Designing a minibinder against a Sebaldella effector binding protein

This site asks a binder to cover greasy aromatic surface and accommodate charged groups close beside it. Burying the rings is generally rewarding, but a carboxylate that loses its water needs a new partner. The target is a transcription activator effector binding protein from Sebaldella, possibly a single domain of it.

Target sequence: MKYEIVEIPTKTMAGISIRTTNENMQAVNDIGKLWEEFWNKNIFSFTENKKNNKMYGVYTNYEGDFTKPYDFYACCEVSSEGNNNDEFSVISVPESKYAKFSLRGNYDEAAEKLWNTIWETKLDRKYTYDFEVYHNDGNDPENLLLEIYVAVN

The starting binder has 63 residues and two helices: MTRLQAMMTLQIMLSQFRIQVRLLRRQREENGGDEEEEERIISRYGRNLAERALRIIIEMLEQ

Co-folded model of the target and the binder:
Amino acid sequence: MKYEIVEIPTKTMAGISIRTTNENMQAVNDIGKLWEEFWNKNIFSFTENKKNNKMYGVYTNYEGDFTKPYDFYACCEVSSEGNNNDEFSVISVPESKYAKFSLRGNYDEAAEKLWNTIWETKLDRKYTYDFEVYHNDGNDPENLLLEIYVAVN
Amino acid sequence: MTRLQAMMTLQIMLSQFRIQVRLLRRQREENGGDEEEEERIISRYGRNLAERALRIIIEMLEQ
Repeated sequence: MKYEIVEIPTKTMAGISIRTTNENMQAVNDIGKLWEEFWNKNIFSFTENKKNNKMYGVYTNYEGDFTKPYDFYACCEVSSEGNNNDEFSVISVPESKYAKFSLRGNYDEAAEKLWNTIWETKLDRKYTYDFEVYHNDGNDPENLLLEIYVAVN
Repeated sequence: MTRLQAMMTLQIMLSQFRIQVRLLRRQREENGGDEEEEERIISRYGRNLAERALRIIIEMLEQ
């Protein structure tokens, strides 16, 4: 699978978050619960000042690499101007270099394929910020664009 | 649409389960571990996923 090295400018994200780990599959429950909450509370609709209609999954605050605890955000990209909403967490994803992977399909198959490719690819990962971009780019759940960006040195 | 949103949520949750199963198995292969305990963990979170998915499906149908 091909990937691109890209420079991505600073992004501001607003949404909900959880601290989790991949150890013993804890992230299945935590991230699944977070995405269910994202939809049940209409976070996407209630996030003000969205820059686009995309959804983001952001991994950050790693205690090391993907085998250690990290924060996960289910969020939208927003204007850099403040949003003083107590129900939302706001983070800044700083300008950085990324390896960008993309695949079109349903998100179940696409995300698994992209993450497996990332782990099999020898990348000098920073483990600062990594993010998934769910483009939400049509009405066919079998034909949606997914991108994954992992920070690299 | 609400139904598309529910489908996307289900897809994301399923992907996370598959990803985590692969990570758990790779960690056992690299660091050693109890295969029976691994299967117990996979089964537990598979059941949890199924329960959560059913709630989303029911909510989708009630709209």

Nothing here is measured: the structures are modelled, and every effect on binding reflects how a structure prediction model rates the interface.

The binder's first helix runs along the site and makes most of the contacts, while the second lies against the target's stretch from Asn24 to Glu36. Each round makes substitutions in the parent, meaning the best binder so far, and is compared with it.

Round 1 changes Ile12 to Asp, Leu24 to His and Arg52 to Lys, and the modelled interface deteriorates sharply. In the parent, Ile12 lies among the target's Trp35, Tyr107 and Tyr134, Leu24 rests on target Met25, and Arg52 bonds to target Asn29 and Glu36. The variant cannot be placed on the target reliably, so there are no new contacts to read. Burying a carboxylate among aromatic rings is a plausible cause, though the three substitutions cannot be separated.

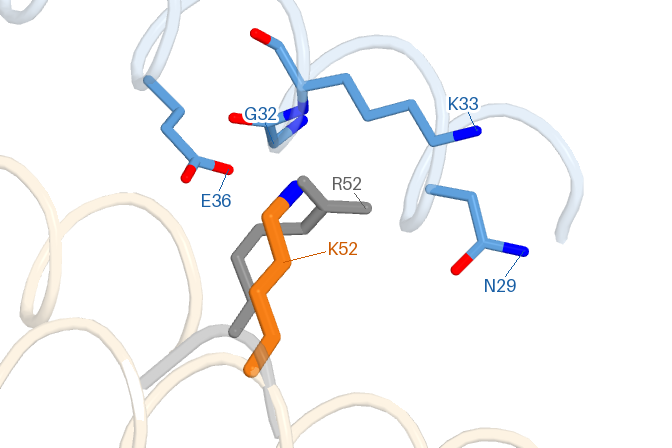
Arg52 to Lys near target Asn29, Gly32, Lys33 and Glu36, with the old side chain gray, the new one orange and target residues blue. The close-ups each come from a single predicted structure, whose polar contacts are dashed; the text counts only contacts that most of the models share.

Round 2, Leu23 to Lys, is predicted to be harmful. From the first helix, the leucine touches the target's Asn22, Phe66 and Trp119, whereas lysine keeps only Trp119. A branched hydrocarbon probably fills the space between these rings better than a slender chain with a charged tip.

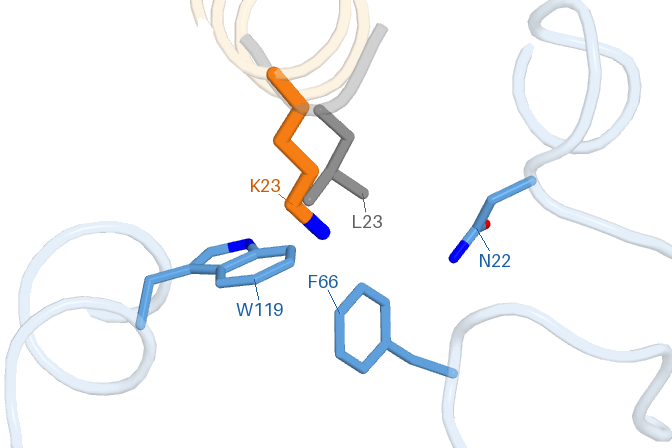
Leu23 to Lys beside target Asn22, Phe66 and Trp119.

In round 3, Leu14 to Tyr is computed to be harmless, with no gain either. Leucine leans on the target's Asp108, which the tyrosine only grazes. Losing that packing seems to cost little, suggesting a peripheral position, and the parent is kept.

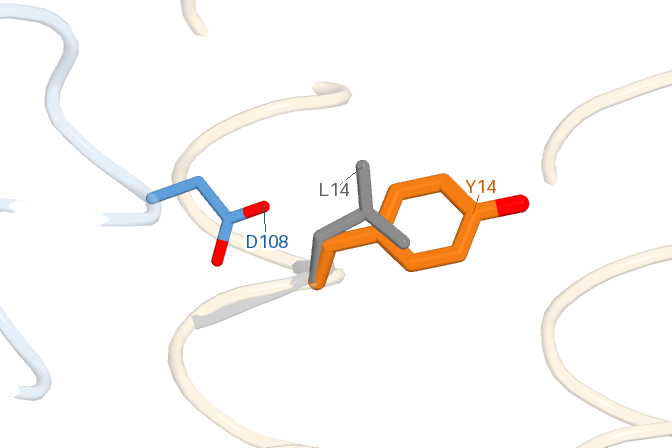
Leu14 to Tyr next to target Asp108.

Round 4 takes Ser15 to Tyr and comes out level in the prediction. The backbone hydrogen bond to target Asp108 survives, and the ring extends to the target's Ala111 and Trp115, with hydrogen bonds to Glu132 and Tyr134. However, the binder's Met8, Ile12 and Ile19 lose their respective contacts with target Asn136, Tyr107 and Ala111. What the ring adds may be cancelled by looser packing along the helix. Serine stays.

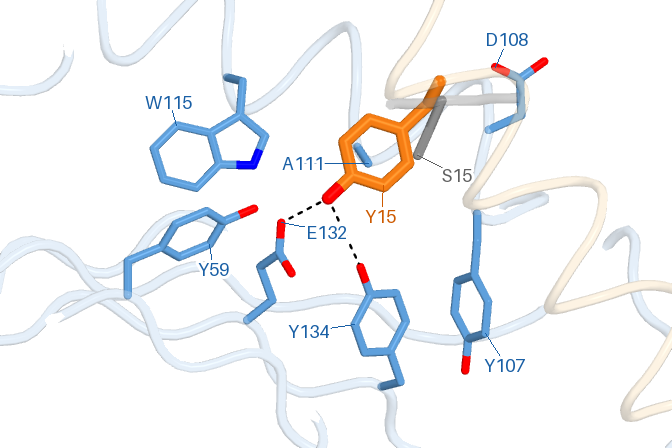
Ser15 to Tyr among target residues including Asp108, Ala111, Trp115, Glu132 and Tyr134.

Round 5 combines Gln11 to Arg, Phe17 to Tyr and Gln20 to Ala, and falls behind in the prediction. Arg11 trades glutamine's hydrogen bonds to the backbone of target Tyr107 and Pro141 for salt bridges with Asp108 and Glu142. Tyr17 covers the target's Met25 and Val28 as phenylalanine does, while Ala20 gives up the hydrogen bond to target Asn22. The binder's Leu4 also lifts off the target's Asn139 and Pro141. The lost contacts may outweigh the new charge pairs, but no single substitution can be blamed.

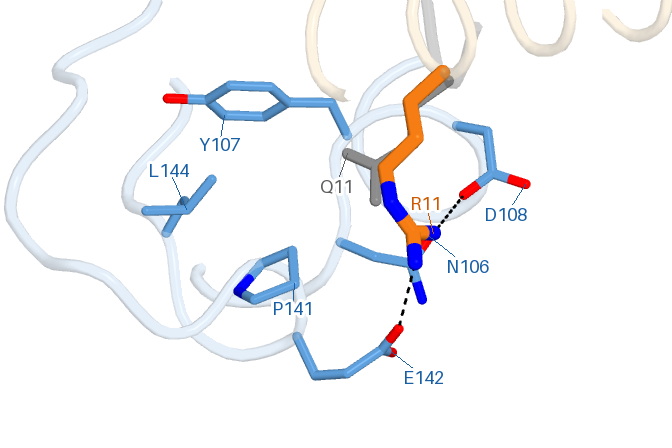
Gln11 to Arg near target Asn106, Tyr107, Asp108, Pro141 and Glu142.

Round 6 pairs Leu14 to His with Ile41 to Val, and the modelled interface is about as good as before. His14 adds a hydrogen bond to target Asp108, and Val41, on the second helix, retains isoleucine's contacts with target Asn24 and Met25. An exposed hydrogen bond competes with water, which may be why this one brings no evident benefit. The starting design remains the parent.

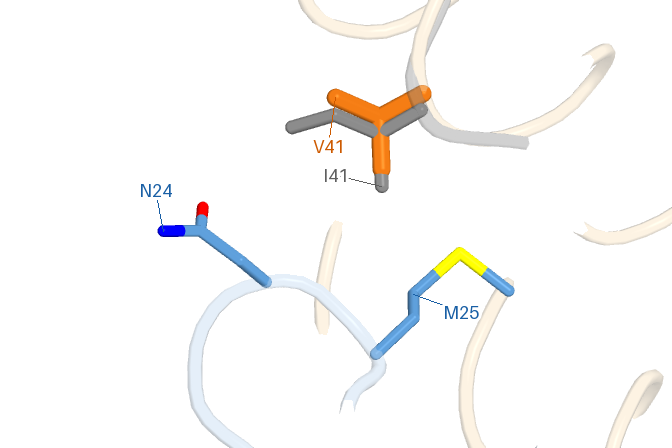
Ile41 to Val beside target Asn24 and Met25.

Round 7, Glu59 to Ser, is predicted to be helpful. Near the end of the second helix, the glutamate merely brushes the target's Asn40, but serine forms a hydrogen bond to target Trp39. The binder's Met13 also gains contact with target Trp35, and its Met1 with target Asn42. A short, neutral side chain may let the binder settle closer to these tryptophans. This variant becomes the parent.

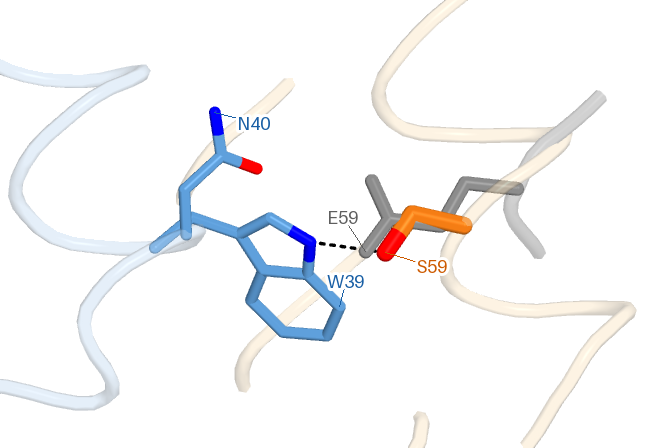
Glu59 to Ser near target Trp39 and Asn40.

Round 8 brings Gln11 to Arg, Gln16 to His and Ile56 to Val, and the modelled interface improves. Arg11 again pairs with the target's Asp108 and Glu142, this time while still lying against Tyr107. His16 keeps glutamine's contact with target Ile31 and also reaches Phe72. Val56 stays on target Trp39 but no longer touches Glu36. Charge pairing and the added ring contact are both reasonable explanations, and all three substitutions are carried forward. Arg11 also appears in round 5, a reminder that a combined result says little about any one member.

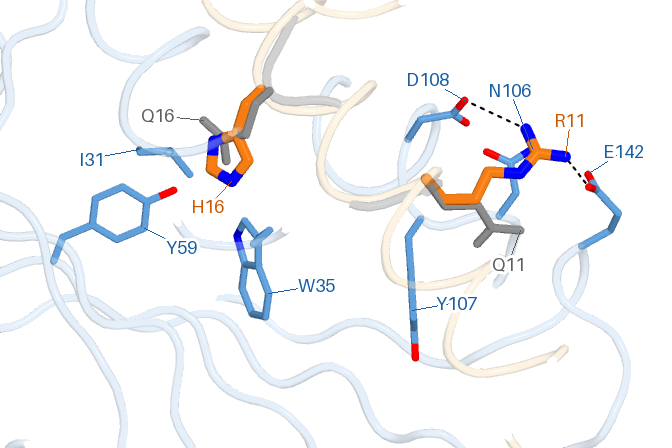
Gln11 to Arg and Gln16 to His, with target residues including Ile31, Trp35, Tyr107, Asp108 and Glu142.

In round 9, Ser15 to Tyr together with Leu24 to Trp is computed to be strongly unfavorable. Tyr15 again reaches the target's Ala111 and Trp115, now hydrogen bonding to Tyr59 and Glu132, and Trp24 touches target Met25 just as leucine does. The binder's Ile12 and Ile19 lose the same contacts as in round 4, and Arg11 no longer packs against target Asp108. Since tyrosine alone is neutral in the earlier parent, the drop could come from the bulky tryptophan, from a poorer fit of tyrosine in this parent, or from both.

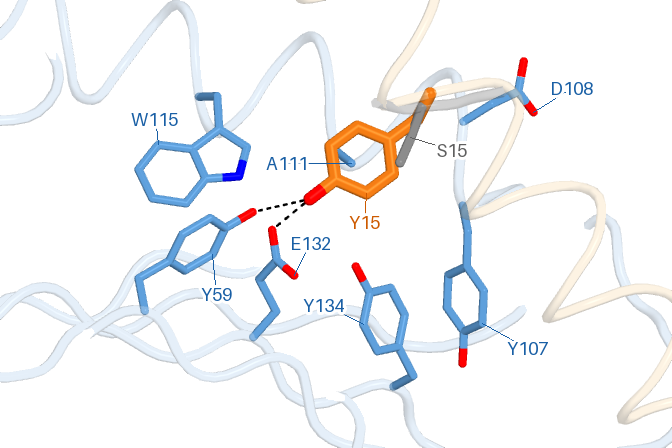
Ser15 to Tyr, with target residues including Tyr59, Asp108, Ala111, Trp115 and Glu132.

Round 10, Arg52 to Ile, comes out far behind in the prediction. Isoleucine still lies against the target's Gly32, Lys33 and Glu36, but it can make neither the hydrogen bond to Asn29 nor the salt bridge with Glu36. Because the local packing is retained, these polar links look like the important part of what arginine does for the second helix.

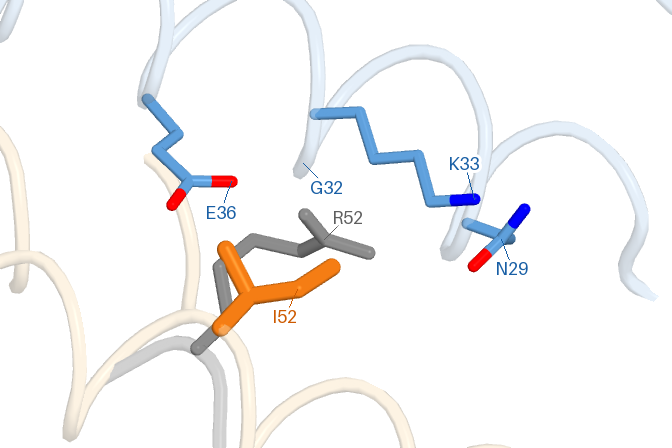
Arg52 to Ile facing target Asn29, Gly32, Lys33 and Glu36.

Round 11 changes Leu4 to Lys, Met8 to Glu and Leu24 to Met, a set predicted to be harmless but no better. Lys4 exchanges packing on the target's Asn139 and Pro141 for a hydrogen bond to the backbone of Gly138. Glu8 keeps target Tyr107 and loses Met55, Asn136 and Leu144, while Met24 adds target Asn24 to its contact with Met25. The start of the first helix may be forgiving, or gains and losses may balance. The parent is unchanged.

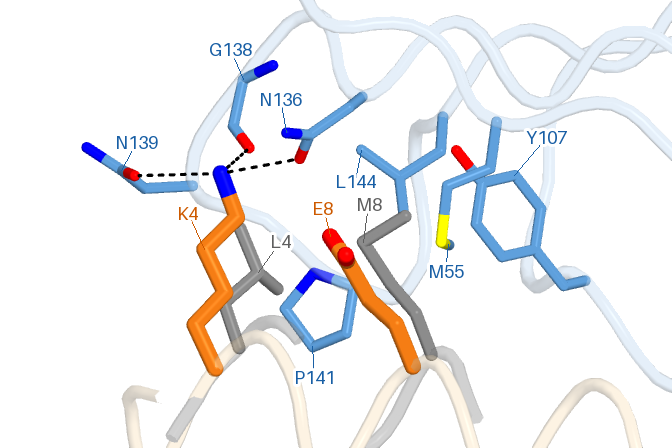
Met8 to Glu and Leu4 to Lys near target Met55, Tyr107, Asn136, Gly138, Asn139 and Pro141.

With Arg11 to Ala in round 12, the modelled interface deteriorates. Alanine still touches the target's Tyr107 and Asp108, but the salt bridges with Asp108 and Glu142 disappear, as does the contact with Asn106. This isolates position 11 and suggests that a long polar side chain is useful between these acids, although it does not rank arginine against the original glutamine.

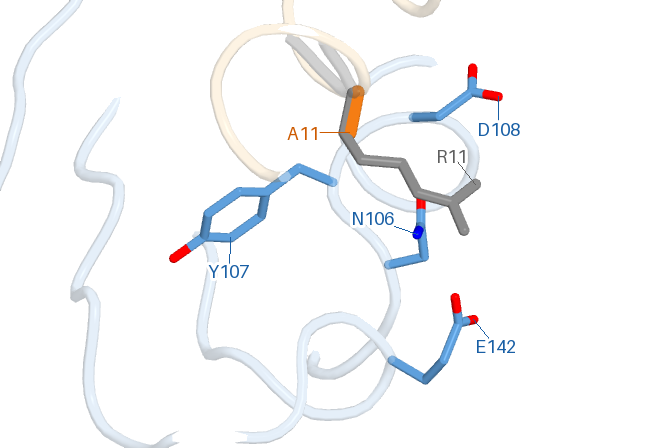
Arg11 to Ala near target Asn106, Tyr107, Asp108 and Glu142.

Round 13, Ile19 to Tyr, is predicted to be very harmful. Isoleucine nestles against the target's Ala111, Glu112, Trp115 and Trp119, and tyrosine retains only Trp115. Further along the helix, the binder's Met8, Arg11 and Ile12 each lose packing too. The ring is probably too large for this spot and displaces the helix.

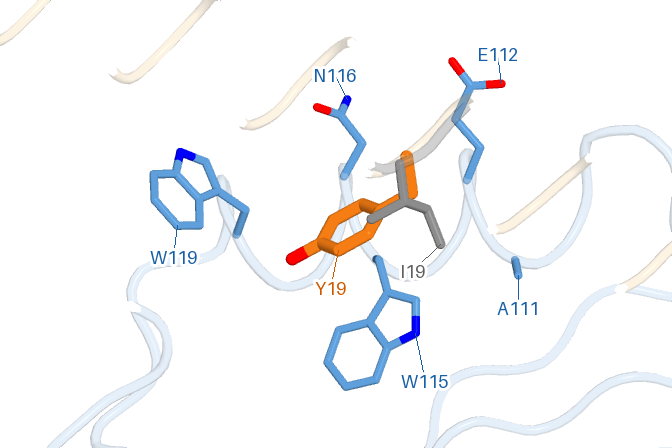
Ile19 to Tyr against target Ala111, Glu112, Trp115, Asn116 and Trp119.

Round 14 takes Met1 to Asn and Ile19 to Thr, and comes out ahead in the prediction. Where methionine has no consistent partner in the parent, Asn1 forms hydrogen bonds with target Asn42 and the backbone of Trp39. Thr19, branched like isoleucine but smaller, stays on target Trp115 and Trp119 while releasing Ala111 and Glu112. The binder's His16 gains a hydrogen bond to target Trp35, and its Arg18 reaches target Glu109, though some packing is lost nearer the start of the helix. Either substitution could be responsible, and both enter the parent.

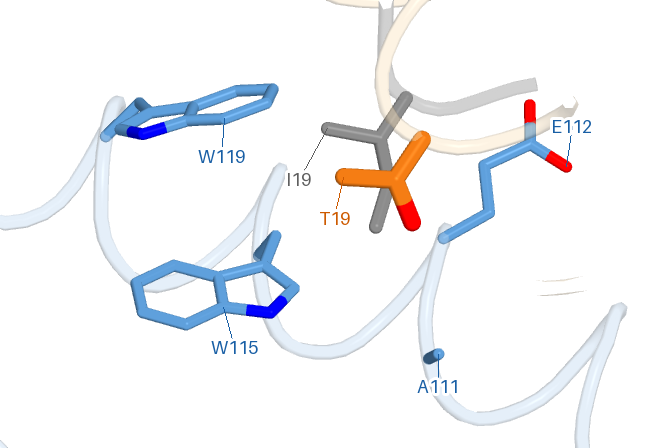
Ile19 to Thr beside target Ala111, Glu112, Trp115 and Trp119.

In round 15, Ser15 to Gly is computed to be favorable, and glycine is carried forward. Serine presses against the target's Asp108, whereas glycine only skims Tyr107, Asp108 and Ala111. The contacts do not explain the gain, especially as glycine usually destabilizes a helix. Removing the side chain might ease the approach to the target, which would fit the lack of benefit from tyrosine here.

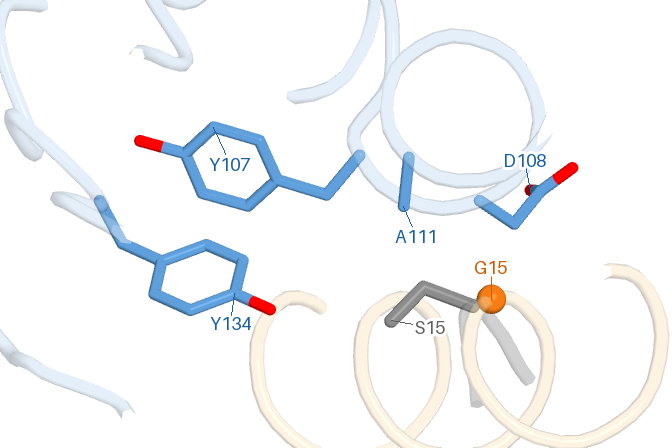
Ser15 to Gly near target Tyr107, Asp108, Ala111 and Tyr134.

Round 16 combines Arg18 to Leu, Ile42 to Val and Arg52 to Glu, and the modelled interface deteriorates severely. Leu18 still touches the target's Asp108 and Glu112 but loses the salt bridges to them. Position 42 hardly reaches target Met25 with either side chain. Glu52 loses the hydrogen bond to target Asn29 and puts a negative charge beside Glu36. Round 10 suggests that losing Arg52 could be enough, so the separate cost of losing Arg18 is unknown.

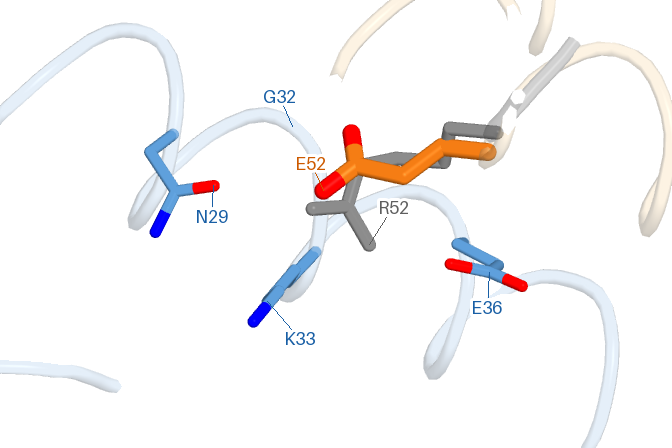
Arg52 to Glu facing target Asn29, Gly32, Lys33 and Glu36.

Round 17, Gln27 to Arg with Glu62 to Ala, is predicted to make little difference. Gln27 just grazes the target's Phe66, and arginine rests on neighboring Thr67 instead. Position 62 has no lasting contact in either form. Both appear to lie outside the working part of the interface, and neither substitution is kept.

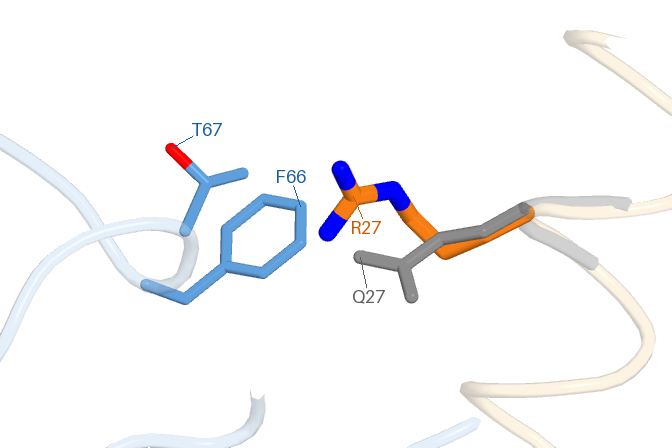
Gln27 to Arg near target Phe66 and Thr67.

The best design overall is the one from round 15: NTRLQAMMTLRIMLGHFRTQVRLLRRQREENGGDEEEEERIISRYGRNLAERALRVIISMLEQ

It carries Met1 to Asn, Gln11 to Arg, Ser15 to Gly, Gln16 to His, Ile19 to Thr, Ile56 to Val and Glu59 to Ser. It comes out far ahead of the starting design in the prediction, and its interface is modelled with confidence, although the contacts seen for Asn1 in round 14 do not persist in the final model.

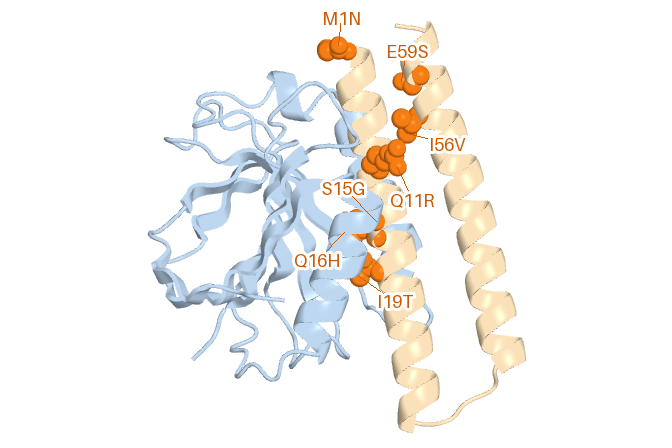
The final complex, with the target pale blue, the binder pale orange and the side chains that differ from the start as orange spheres.

For this target, the predictions favor positive charge facing the acids. The clearest cases are the binder's Arg52, which engages target Glu36 and Asn29, and Arg11, which pairs with target Asp108 and Glu142. The binder's Arg18 and Arg22 also form salt bridges, with target Glu112 among their partners, but neither is tested alone. Against the aromatic surface, the favored designs keep Leu23 between target Phe66 and Trp119 and, on less direct evidence, Ile12 among target Trp35, Tyr107 and Tyr134, with His16 beside target Ile31, Trp35 and Phe72.

Elsewhere the predictions favor compact side chains: glycine at binder position 15, threonine or isoleucine at 19 against target Trp115 and Trp119, and serine at 59 beside target Trp39. Binder positions 14, 27, 41 and 62 appear tolerant of the changes tried. The choices to avoid are tyrosine at 19, lysine at 23, alanine at 11 and a hydrophobic or acidic residue at 52, and probably also an acid at 12 or the pairing of large rings at 15 and 24.